The target is a MarR family winged helix-turn-helix transcriptional regulator from Micrococcaceae.

Target sequence: MDLGRSAVIGRIHRISRIVQLRSDRILERSGLGRGEFDVLGVLMRTGRAMAPTEIALALSASPAGTTKRVQKLLAAGFLIRKPHQTDKRSALLETTNHARDKFPALLEAITTMEIEVLKALGPESLDVLDDALGRLLSGLESPAT

Starting binder: MRRLKDMSDEELLRLFRRFLSFFFNSNDKGEADELYEELYAIAERQNSRIARPILRYLRRFRR

A model of the two together, with the target as the first chain:
């Protein structure tokens, strides 16, 4: 058994799960999951109303998953629908004042947690890890040769 | 001149939190851009355990 390769993949999996759980704990207090947080993040960063298809594209997420997150955010008062001016079957999504009041604190808590995780590595080690993970990700996302 | 703008980790985190606040206030867009550039330069220079992750988050905000 190649314990070196098994240990690396196992560590990636375990770290991802721990970070996800910590994210979920932070977001649960506001009634959100990570998916809803990411949708809010796109809208807050762009600062404009967006169609669900635009949001899905920005997140590299499925349309169905995006619709589910949007519906939850609408019900919780974080988003409102705006009618598309020329296509009434289309809706644009915009953040509410509730979202603008809540999101900065959520982002601050999430990024503080993530920075706390990453400070276990010195700057040089973090750069090396980031480069290595980037290479792995590129290999996984590249078209088959 | 020695760079006396090196910040403690706490000061750097505080500055990052201010940037996030200004970034989400549409009326403060110009100030957010100035703070972004200042924060980016400081984080890049300091190369600390706190500064490096902050720098990576700032790169995600680049348009």
């Amino acid at each position: 058994m190649d314990l070196g390769r098994s240990a690396v993949i196992g560590r990636i999996h375990r770290i991802s799960r721990i970070v996800q759980l910590r994210s979920d704990r932070i977001l649960e207090r506001s009634g959100l999951g990570r998916g809803e947080f990411d949708v809010l993040g796109v809208l807050m960063r762009t600062g404009r109303a967006m169609a669900p298809t635009e949001i899905a594209l920005a997140l590299s997420a499925s349309p169905a998953g995006t619709t589910k997150r949007v519906q939850k955010l609408l019900a919780a008062g974080f988003l409102i629908r705006k009618p598309h001016q020329t296509d009434k079957r289309s809706a644009l999504l915009e953040t509410t004042n509730h979202a603008r009041d809540k999101f900065p604190a959520l982002l601050e808590a999430i990024t503080t947690m993530e920075i706390e995780v990453l400070k276990a590595l010195g700057p040089e080690s973090l750069d090396v890890l980031d480069d290595a993970l980037g290479r792995l990700l590129s290999g996984l996302e590249s078209p088959a040769t | 001149m020695r760079r006396l703008k090196d910040m403690s980790d706490e000061e750097l985190l505080r500055l990052f939190r201010r940037f996030l606040s200004f970034f989400f206030n549409s009326n403060d867009k110009g100030e957010a851009d100035e703070l972004y550039e200042e924060l980016y330069a400081i984080a890049e220079r300091q190369n600390s355990r706190i500064a490096r992750p902050i720098l990576r988050y700032l790169r995600r905000f680049r348009r």

All the structures and binding effects described here come from computation, and none has been measured.

## Threonine at position 50

The first variant makes the edit I50T in the binder's third helix, where Ile50 rests against the target's Lys119. Briefly, what does I50T do to predicted binding?

It impairs it, and the variant has no reliable modelled position on the target. Threonine is smaller and more polar than isoleucine, so in this setting it may be a poorer partner for the hydrocarbon stem of the lysine. The starting design stays in place.

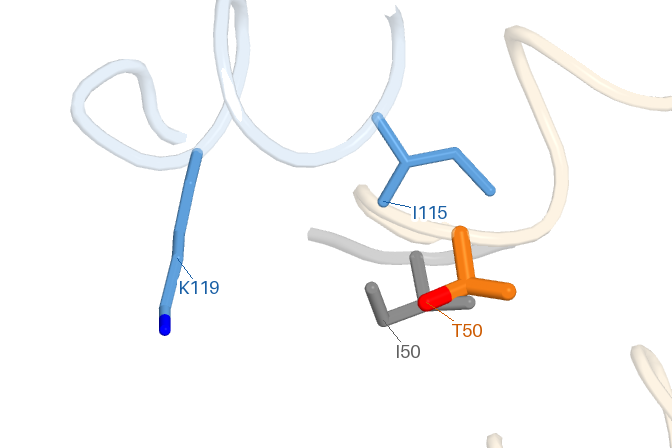
The I50T edit beside the target's Ile115 and Lys119, with the old side chain in gray, the new one in orange and target residues in blue. Here and below, any dashes link polar atoms that lie close in one sampled model; the discussion ignores those that don't recur across predictions.

## Arginine at position 21

The binder's Ser21, in the first helix, has no consistent contact with the target. What happens to predicted binding if we go with S21R?

It improves. Arg21 forms a salt bridge with the target's Glu108, which already pairs with the binder's Arg17. Elsewhere, the binder's Phe16 now meets the target's Ile115, and its Arg56 meets Leu126. The likely reason for the gain is that a long, positive side chain reaches an acid that serine could not. S21R is carried forward.

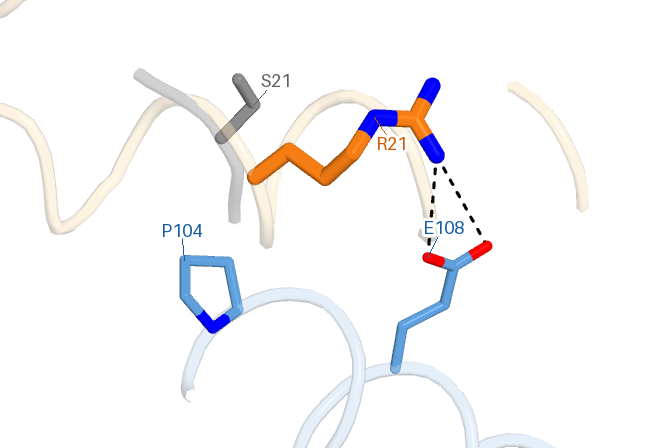
The S21R edit with the target's Pro104 and Glu108.

## Positions 49 and 57

This variant combines R49V and Y57R in the third helix. Arg49 hydrogen-bonds to the target's backbone at Lys119, Ala120 and Leu121, and lies against Lys119, Leu121 and Gly122. Tyr57 covers the target's Thr111, Glu114 and Ile115 and hydrogen-bonds to Glu114. Would the binder be expected to bind better or worse after both edits?

Worse, apparently, and the model cannot place it with confidence. Valine's side chain cannot make arginine's hydrogen bonds, and arginine lacks tyrosine's ring. Either loss could matter, and both edits are dropped.

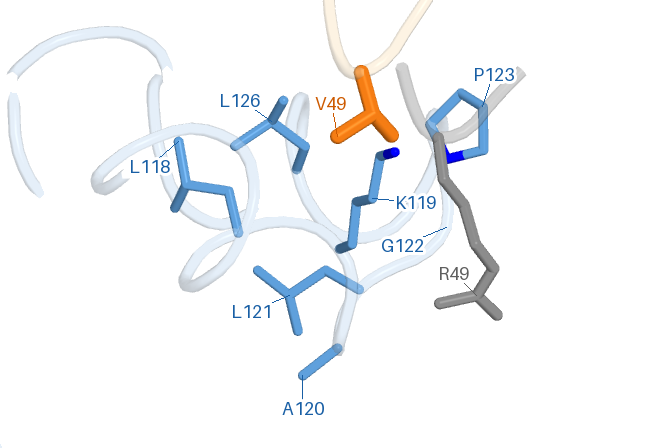
The R49V edit beside the target's stretch from Leu118 to Pro123, with Leu126.

## Positions 29, 49 and 61

Here R49V comes with K29P in the second helix and F61I in the third. Arg49 holds the target's backbone from Lys119 to Leu121, while Lys29 and Phe61 have no regular partners on the target. Do these edits weaken predicted binding?

Yes, greatly, and no dependable binding mode emerges. Losing the Arg49 hydrogen bonds is one possible cause, though proline could also disturb the second helix and isoleucine could alter the binder's own packing. None of the edits is kept.

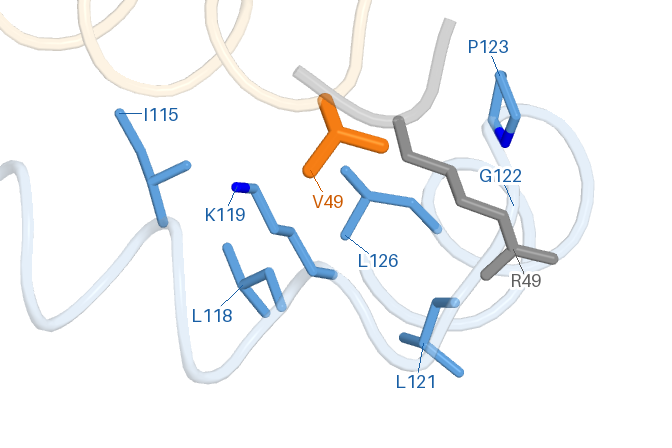
The R49V edit with target residues including Ile115, Leu118, Lys119 and Pro123.

## Positions 45, 47 and 57

The next edits are R45E, N47P and Y57R. The binder's Arg45, in the second helix, makes no lasting target contact. Its loop residue Asn47 touches the target's Pro123, and Tyr57 lies over Thr111, Glu114 and Ile115. Is predicted binding lost with this combination?

Yes, it declines, and the modelled placement is uncertain. A charge reversal, a stiffer loop and the removal of an aromatic ring arrive together, so we cannot tell which is responsible. The S21R variant remains the best design so far.

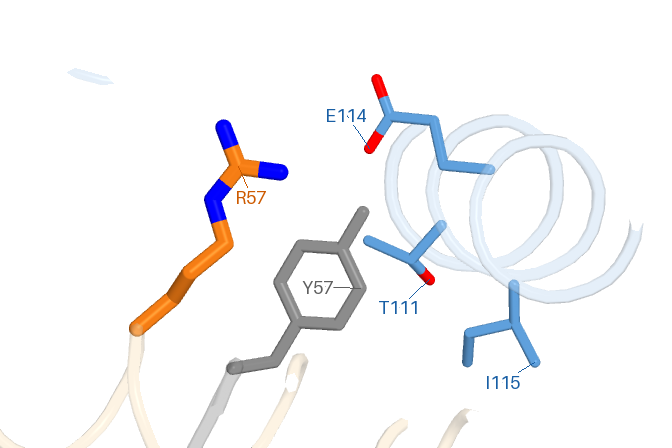
The Y57R edit near the target's Thr111, Glu114 and Ile115, with the variant laid onto the earlier design's pose.

## Valine at position 53

The binder's Pro53, in the third helix, sits on a hydrophobic patch formed by the target's Ile115, Leu118 and Leu126. Tell me whether the P53V variant should gain or lose affinity for the target.

It is predicted to lose affinity, with no trustworthy pose to inspect. Valine is also small and nonpolar, but proline constrains the backbone, so the swap may change how this helix presents neighbours such as Arg49. The edit is set aside.

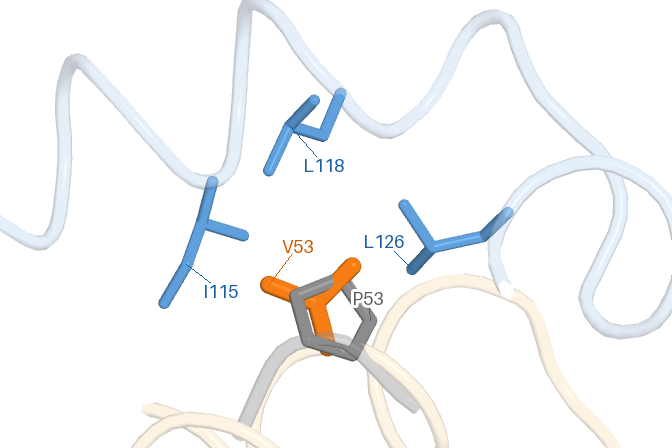
The P53V edit against the target's Ile115, Leu118 and Leu126.

## Positions 50 and 57

Now I50T and Y57R appear together. Ile50 leans on the target's Lys119, and Tyr57 spans Thr111, Glu114 and Ile115. In short, what is the computed effect on binding?

It is badly impaired, and the binder finds no convincing position. Both edits make the contacting face of the third helix more polar, which may leave too little nonpolar contact in this design. Neither is retained.

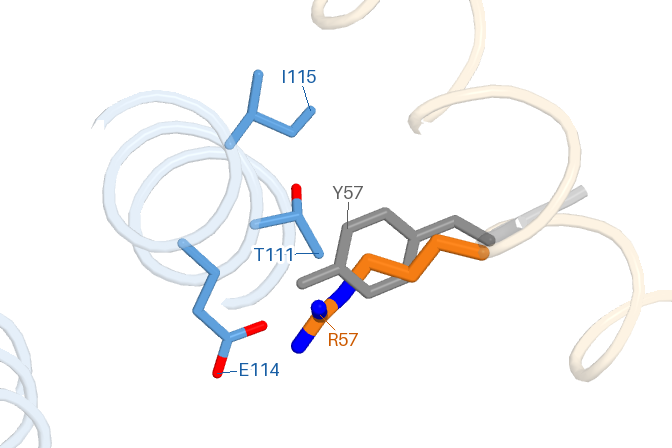
The Y57R edit beside the target's Thr111, Glu114 and Ile115, shown by laying the variant onto the earlier design's pose.

## Valine at position 49

This variant carries R49V alone. Arg49 reaches the backbone of the target's Lys119, Ala120 and Leu121, where a helix gives way to a loop. What happens to modelled binding with this single edit?

It gets much weaker, and the pose is again unreliable. The end of a helix exposes backbone carbonyls that suit arginine's positive charge and hydrogen-bond donors. This design probably depends on that attachment, so Arg49 stays in the best design so far.

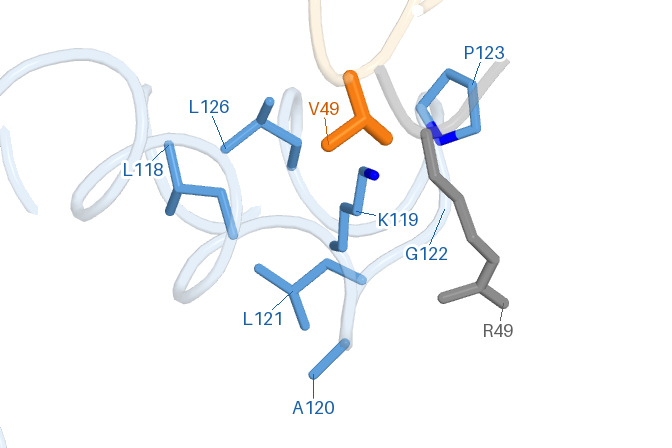
The R49V edit next to the target's Leu118 through Pro123 and Leu126.

## Positions 13, 49 and 53

This variant joins L13M, R49V and P53V. Leu13, in the first helix, only grazes the target's Thr112 and Ile115. Arg49 bonds to the backbone around Ala120, and Pro53 sits on Ile115, Leu118 and Leu126. Would the binder be expected to bind better or worse?

Far better. Val49 nestles against the target's Leu118, Lys119, Gly122 and Pro123, while Val53 rests on Ile115. Met13 just brushes Glu108, Thr112 and Ile115. The binder's Asp9 gains a salt bridge to the target's Lys119, Phe16 moves from Ile115 to Thr111, and Arg52 packs more closely with Asp127. The binder's Arg56 loses contact with Leu126, and Tyr57 stops packing on Glu114.

Each valine edit was harmful alone, so the effects do not simply add. The two valines, a helical turn apart, may let the helix settle into a new fit, but Met13's share cannot be separated from theirs. All three edits are carried forward.

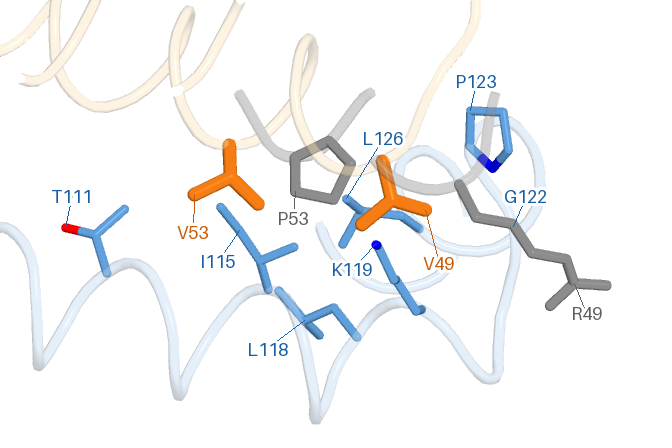
The R49V and P53V edits among target residues including Ile115, Leu118, Lys119, Gly122 and Pro123.

## Positions 24, 25 and 52

The edits here are F24L, N25K and R52H. Phe24 lies among the target's Met44, Phe103, Pro104 and Leu107, and Asn25, in the following loop, touches Arg100 and hydrogen-bonds to its backbone. Arg52 contacts the target's Pro123 and Leu126 and forms a salt bridge with Asp127. Does this set weaken predicted binding?

Yes, by a wide margin. Leu24 no longer reaches Leu107, and Lys25 lets go of Arg100. His52 touches Leu126 and Asp130 but offers Asp127 a hydrogen bond in place of the salt bridge. The binder's Arg56 also loses its bridge to Asp127, Phe16 leaves Thr111, and Arg60 presses against the target's like-charged Arg45. Poorer charge pairing is a plausible cause, though no edit is isolated. All are discarded.

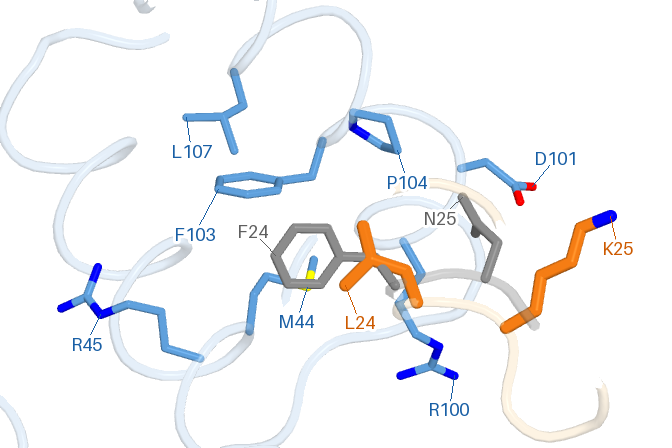
The F24L and N25K edits with target residues including Met44, Arg100, Phe103, Pro104 and Leu107.

## Positions 47, 48 and 53

This variant makes N47L, S48W and V53T. In the loop before the third helix, Asn47 touches the target's Pro123 and Ser48 skims it, while Val53 rests on Ile115. Is binding expected to be lost?

Yes, the predicted decline is large, and the binder shifts on the target. Leu47 and Trp48 find no stable partners, and Thr53 meets Thr111. The binder's Phe23 and Asp33 now engage the target's Arg45 and Val49 reaches Ile115, but Asp9 loses Lys119, Phe16 loses Thr111, and Arg17 no longer packs on Glu108. A bulkier loop or a hydroxyl on the hydrophobic patch could have displaced the binder. The edits are not kept.

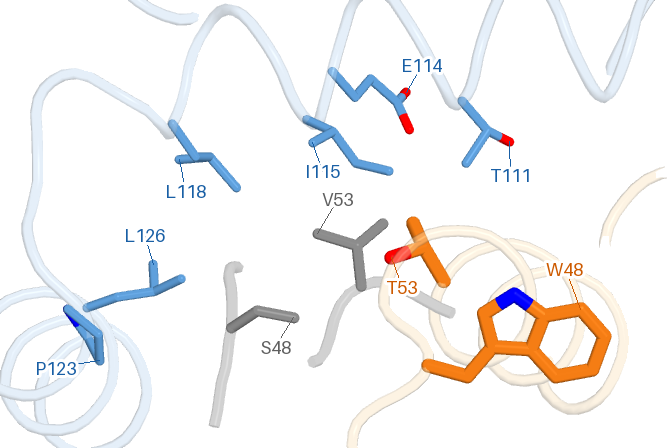
The V53T and S48W edits near target residues including Thr111, Ile115, Leu118 and Pro123.

## Leucine at position 53

V53L adds one carbon to the binder side chain that sits on the target's Ile115. Tell me whether this variant should gain or lose affinity.

It loses a great deal of predicted affinity. Leu53 reaches Leu118 and Leu126 as well as Ile115, yet the binder's Val49 loses Leu118, Phe16 loses Thr111, and the bridge from Asp9 to Lys119 disappears. The longer side chain may be too bulky for a close fit, however well its chemistry matches the patch. Val53 stays.

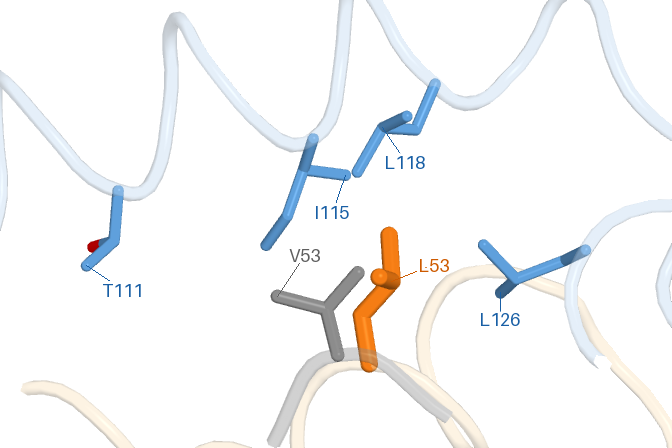
The V53L edit with the target's Thr111, Ile115, Leu118 and Leu126.

## Valine at position 24

F24V shrinks the binder residue that lies among the target's Met44, Phe103, Pro104 and Leu107. Briefly, how does predicted binding respond?

There is little effect. Val24 keeps Met44 and Pro104 and picks up Arg100, while giving up Phe103 and Leu107. The binder's Met13 settles on the target's Glu108, Phe23 meets Arg45, and Arg63 hydrogen-bonds to the backbone of Met44. These gains may offset the missing ring. With no clear advantage to the edit, Phe24 remains.

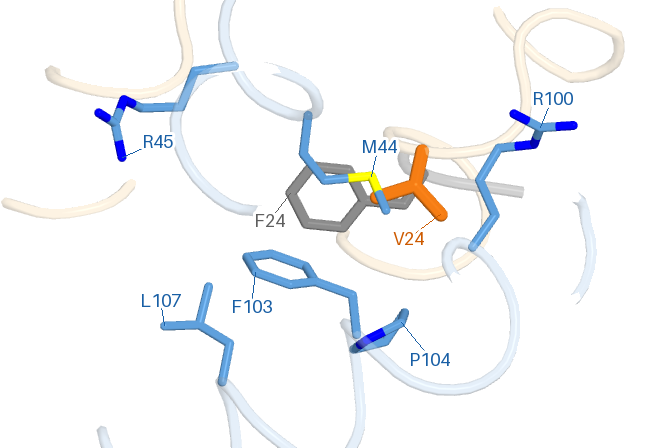
The F24V edit among the target's Met44, Arg45, Arg100, Phe103, Pro104 and Leu107.

## Leucine at 47, glutamine at 48 and 53

Next come N47L, S48Q and V53Q. Asn47 and, faintly, Ser48 touch the target's Pro123, and Val53 contacts Ile115. What happens to predicted binding if we go with these?

It gets far weaker, and no credible pose is found. Glutamine at 53 is both longer and more polar than valine, probably a poor match for the hydrophobic patch. The loop edits may contribute too, and all three are left behind.

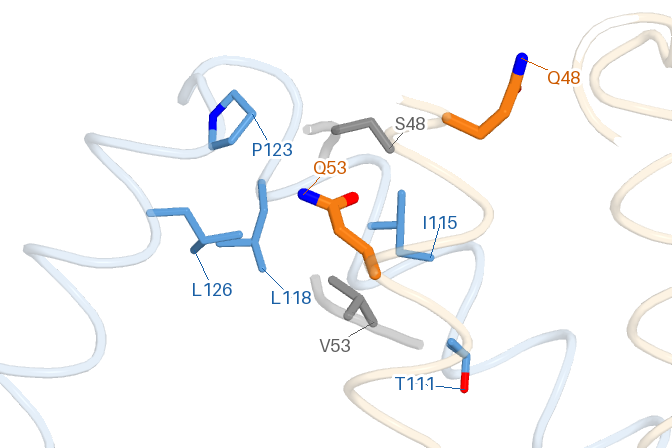
The V53Q and S48Q edits with the target's Thr111, Ile115, Leu118, Pro123 and Leu126.

## Positions 34 and 50

This variant pairs E34R with I50T. Glu34, in the second helix, has no persistent target contact, and Ile50 now rests on the target's Ile115. Would the binder be expected to bind better or worse?

Better. Thr50 keeps the contact with Ile115, and Arg34 still has no steady partner. The only new encounter brings the binder's Arg60 near the target's Arg45, a pairing of like charges, so the contacts do not explain the gain. I50T hurt the starting design, and either its changed surroundings or E34R could account for the difference. Both edits are carried forward.

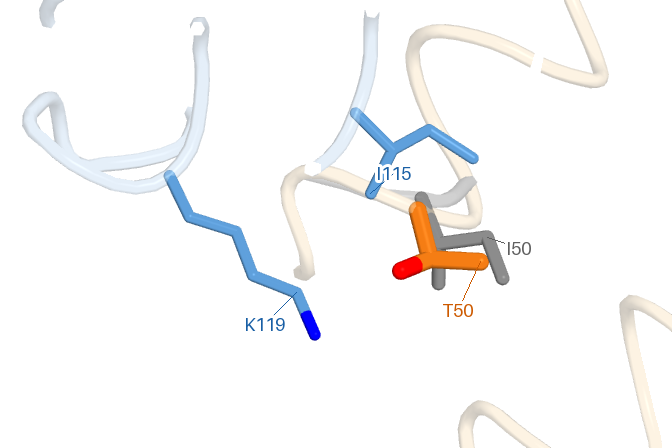
The I50T edit beside the target's Ile115 and Lys119.

## Leucine at 53 alongside Thr50

V53L is now applied to the design carrying Arg34 and Thr50, in which Val53 still rests on the target's Ile115. Does V53L weaken predicted binding here?

Yes, severely. Leu53 again spreads across Ile115, Leu118 and Leu126, this time with no evident losses elsewhere. The contacts alone do not account for the drop, but the repeated result suggests that leucine is too large here. Val53 is retained.

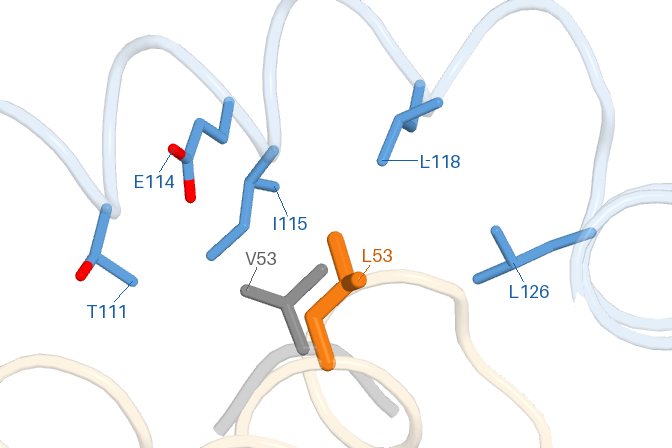
The V53L edit with the target's Thr111, Glu114, Ile115, Leu118 and Leu126.

## Arginine at position 57

Y57R is made on its own. In the best design so far, Tyr57 lies against the target's Leu107 and Thr111 and hydrogen-bonds to Glu114. Is predicted binding lost with Y57R?

No, it is roughly preserved. Arg57 keeps the contact with Leu107, hydrogen-bonds to Thr111 and forms a salt bridge with Glu114. Its hydrocarbon stem and charged tip seem to substitute for tyrosine's ring and hydroxyl in this design. Tyr57 stays, since the edit brings no clear gain.

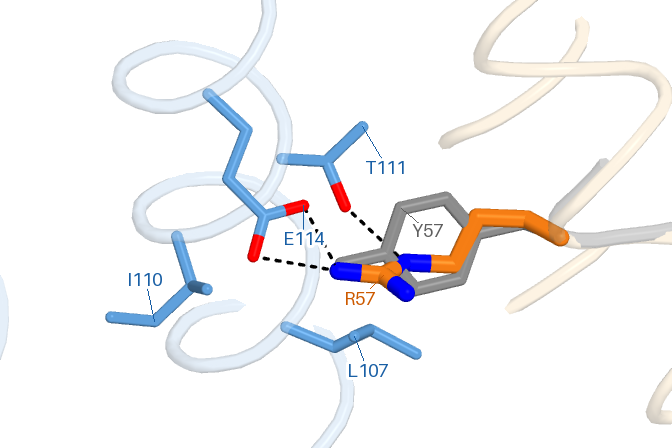
The Y57R edit with the target's Leu107, Ile110, Thr111 and Glu114.

## Positions 16, 20 and 24

This variant makes F16E, L20Y and F24Y along the first helix. Phe16 touches the target's Thr111, Leu20 lies on Pro104, Leu107 and Glu108, and Phe24 sits among Met44, Phe103, Pro104 and Leu107. Tell me whether the variant should gain or lose affinity.

It is predicted to lose heavily, and the model gives no firm placement. The edits put a charge and two hydroxyls on a nonpolar face and add bulk at position 20. That probably spoils the packing, though no single edit can be blamed. None is adopted.

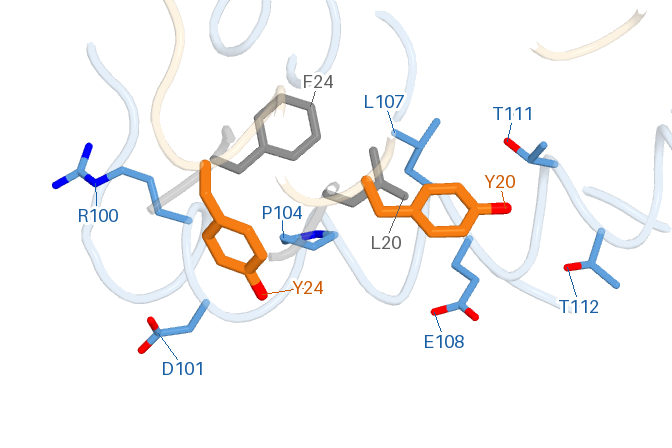
The L20Y and F24Y edits near target residues including Arg100, Pro104, Leu107 and Glu108.

## What the predictions favor

The best design overall carries L13M, S21R, E34R, R49V, I50T and P53V. It has a confidently modelled interface and is predicted to bind far better than the starting design.

Final binder: MRRLKDMSDEELMRLFRRFLRFFFNSNDKGEADRLYEELYAIAERQNSVTARVILRYLRRFRR

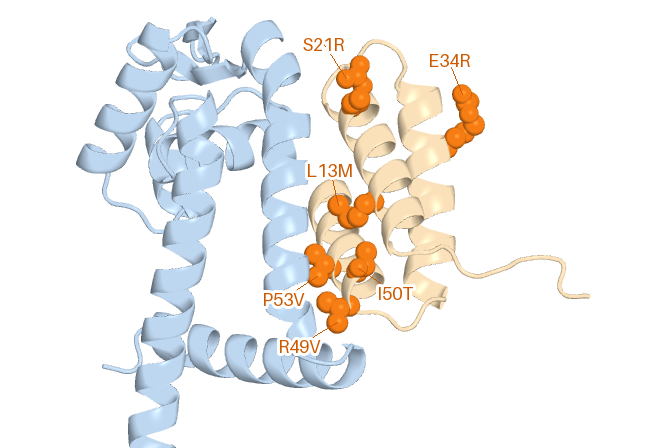
The final complex, with the target in pale blue, the binder in pale orange and the side chains that differ from the start as orange spheres.

The predictions favor a binder that lays its first and third helices along the target's surface from Arg100 to Asp130. On the first helix, nonpolar Met13, Phe16, Leu20 and Phe24 cover the stretch from the target's Ile115 back to Phe103, along with Met44. Position 24 tolerates valine, whereas making positions 16, 20 and 24 more polar together is strongly disfavored.

On the third helix, the predictions favor compact side chains: Val49 by the target's Leu118 and Pro123, and Thr50 and Val53 on Ile115. These helped only in combination with other edits, and each was harmful alone in an earlier design. Avoid leucine at 53, and be wary of polar residues there or of replacing the loop residues Asn47 and Ser48, although those changes were tested only in groups.

Around this packing, the modelled interface favors complementary charges: the binder's Arg17 with the target's Glu108, Arg52 and Arg56 with Asp127, Arg56 also with Asp130, and Asp9 with Lys119. Arg21 helped when introduced, though its salt bridge is not evident in the final model. Position 57 accepts tyrosine or arginine, both long enough to touch the target's Leu107 and make a polar contact with Glu114.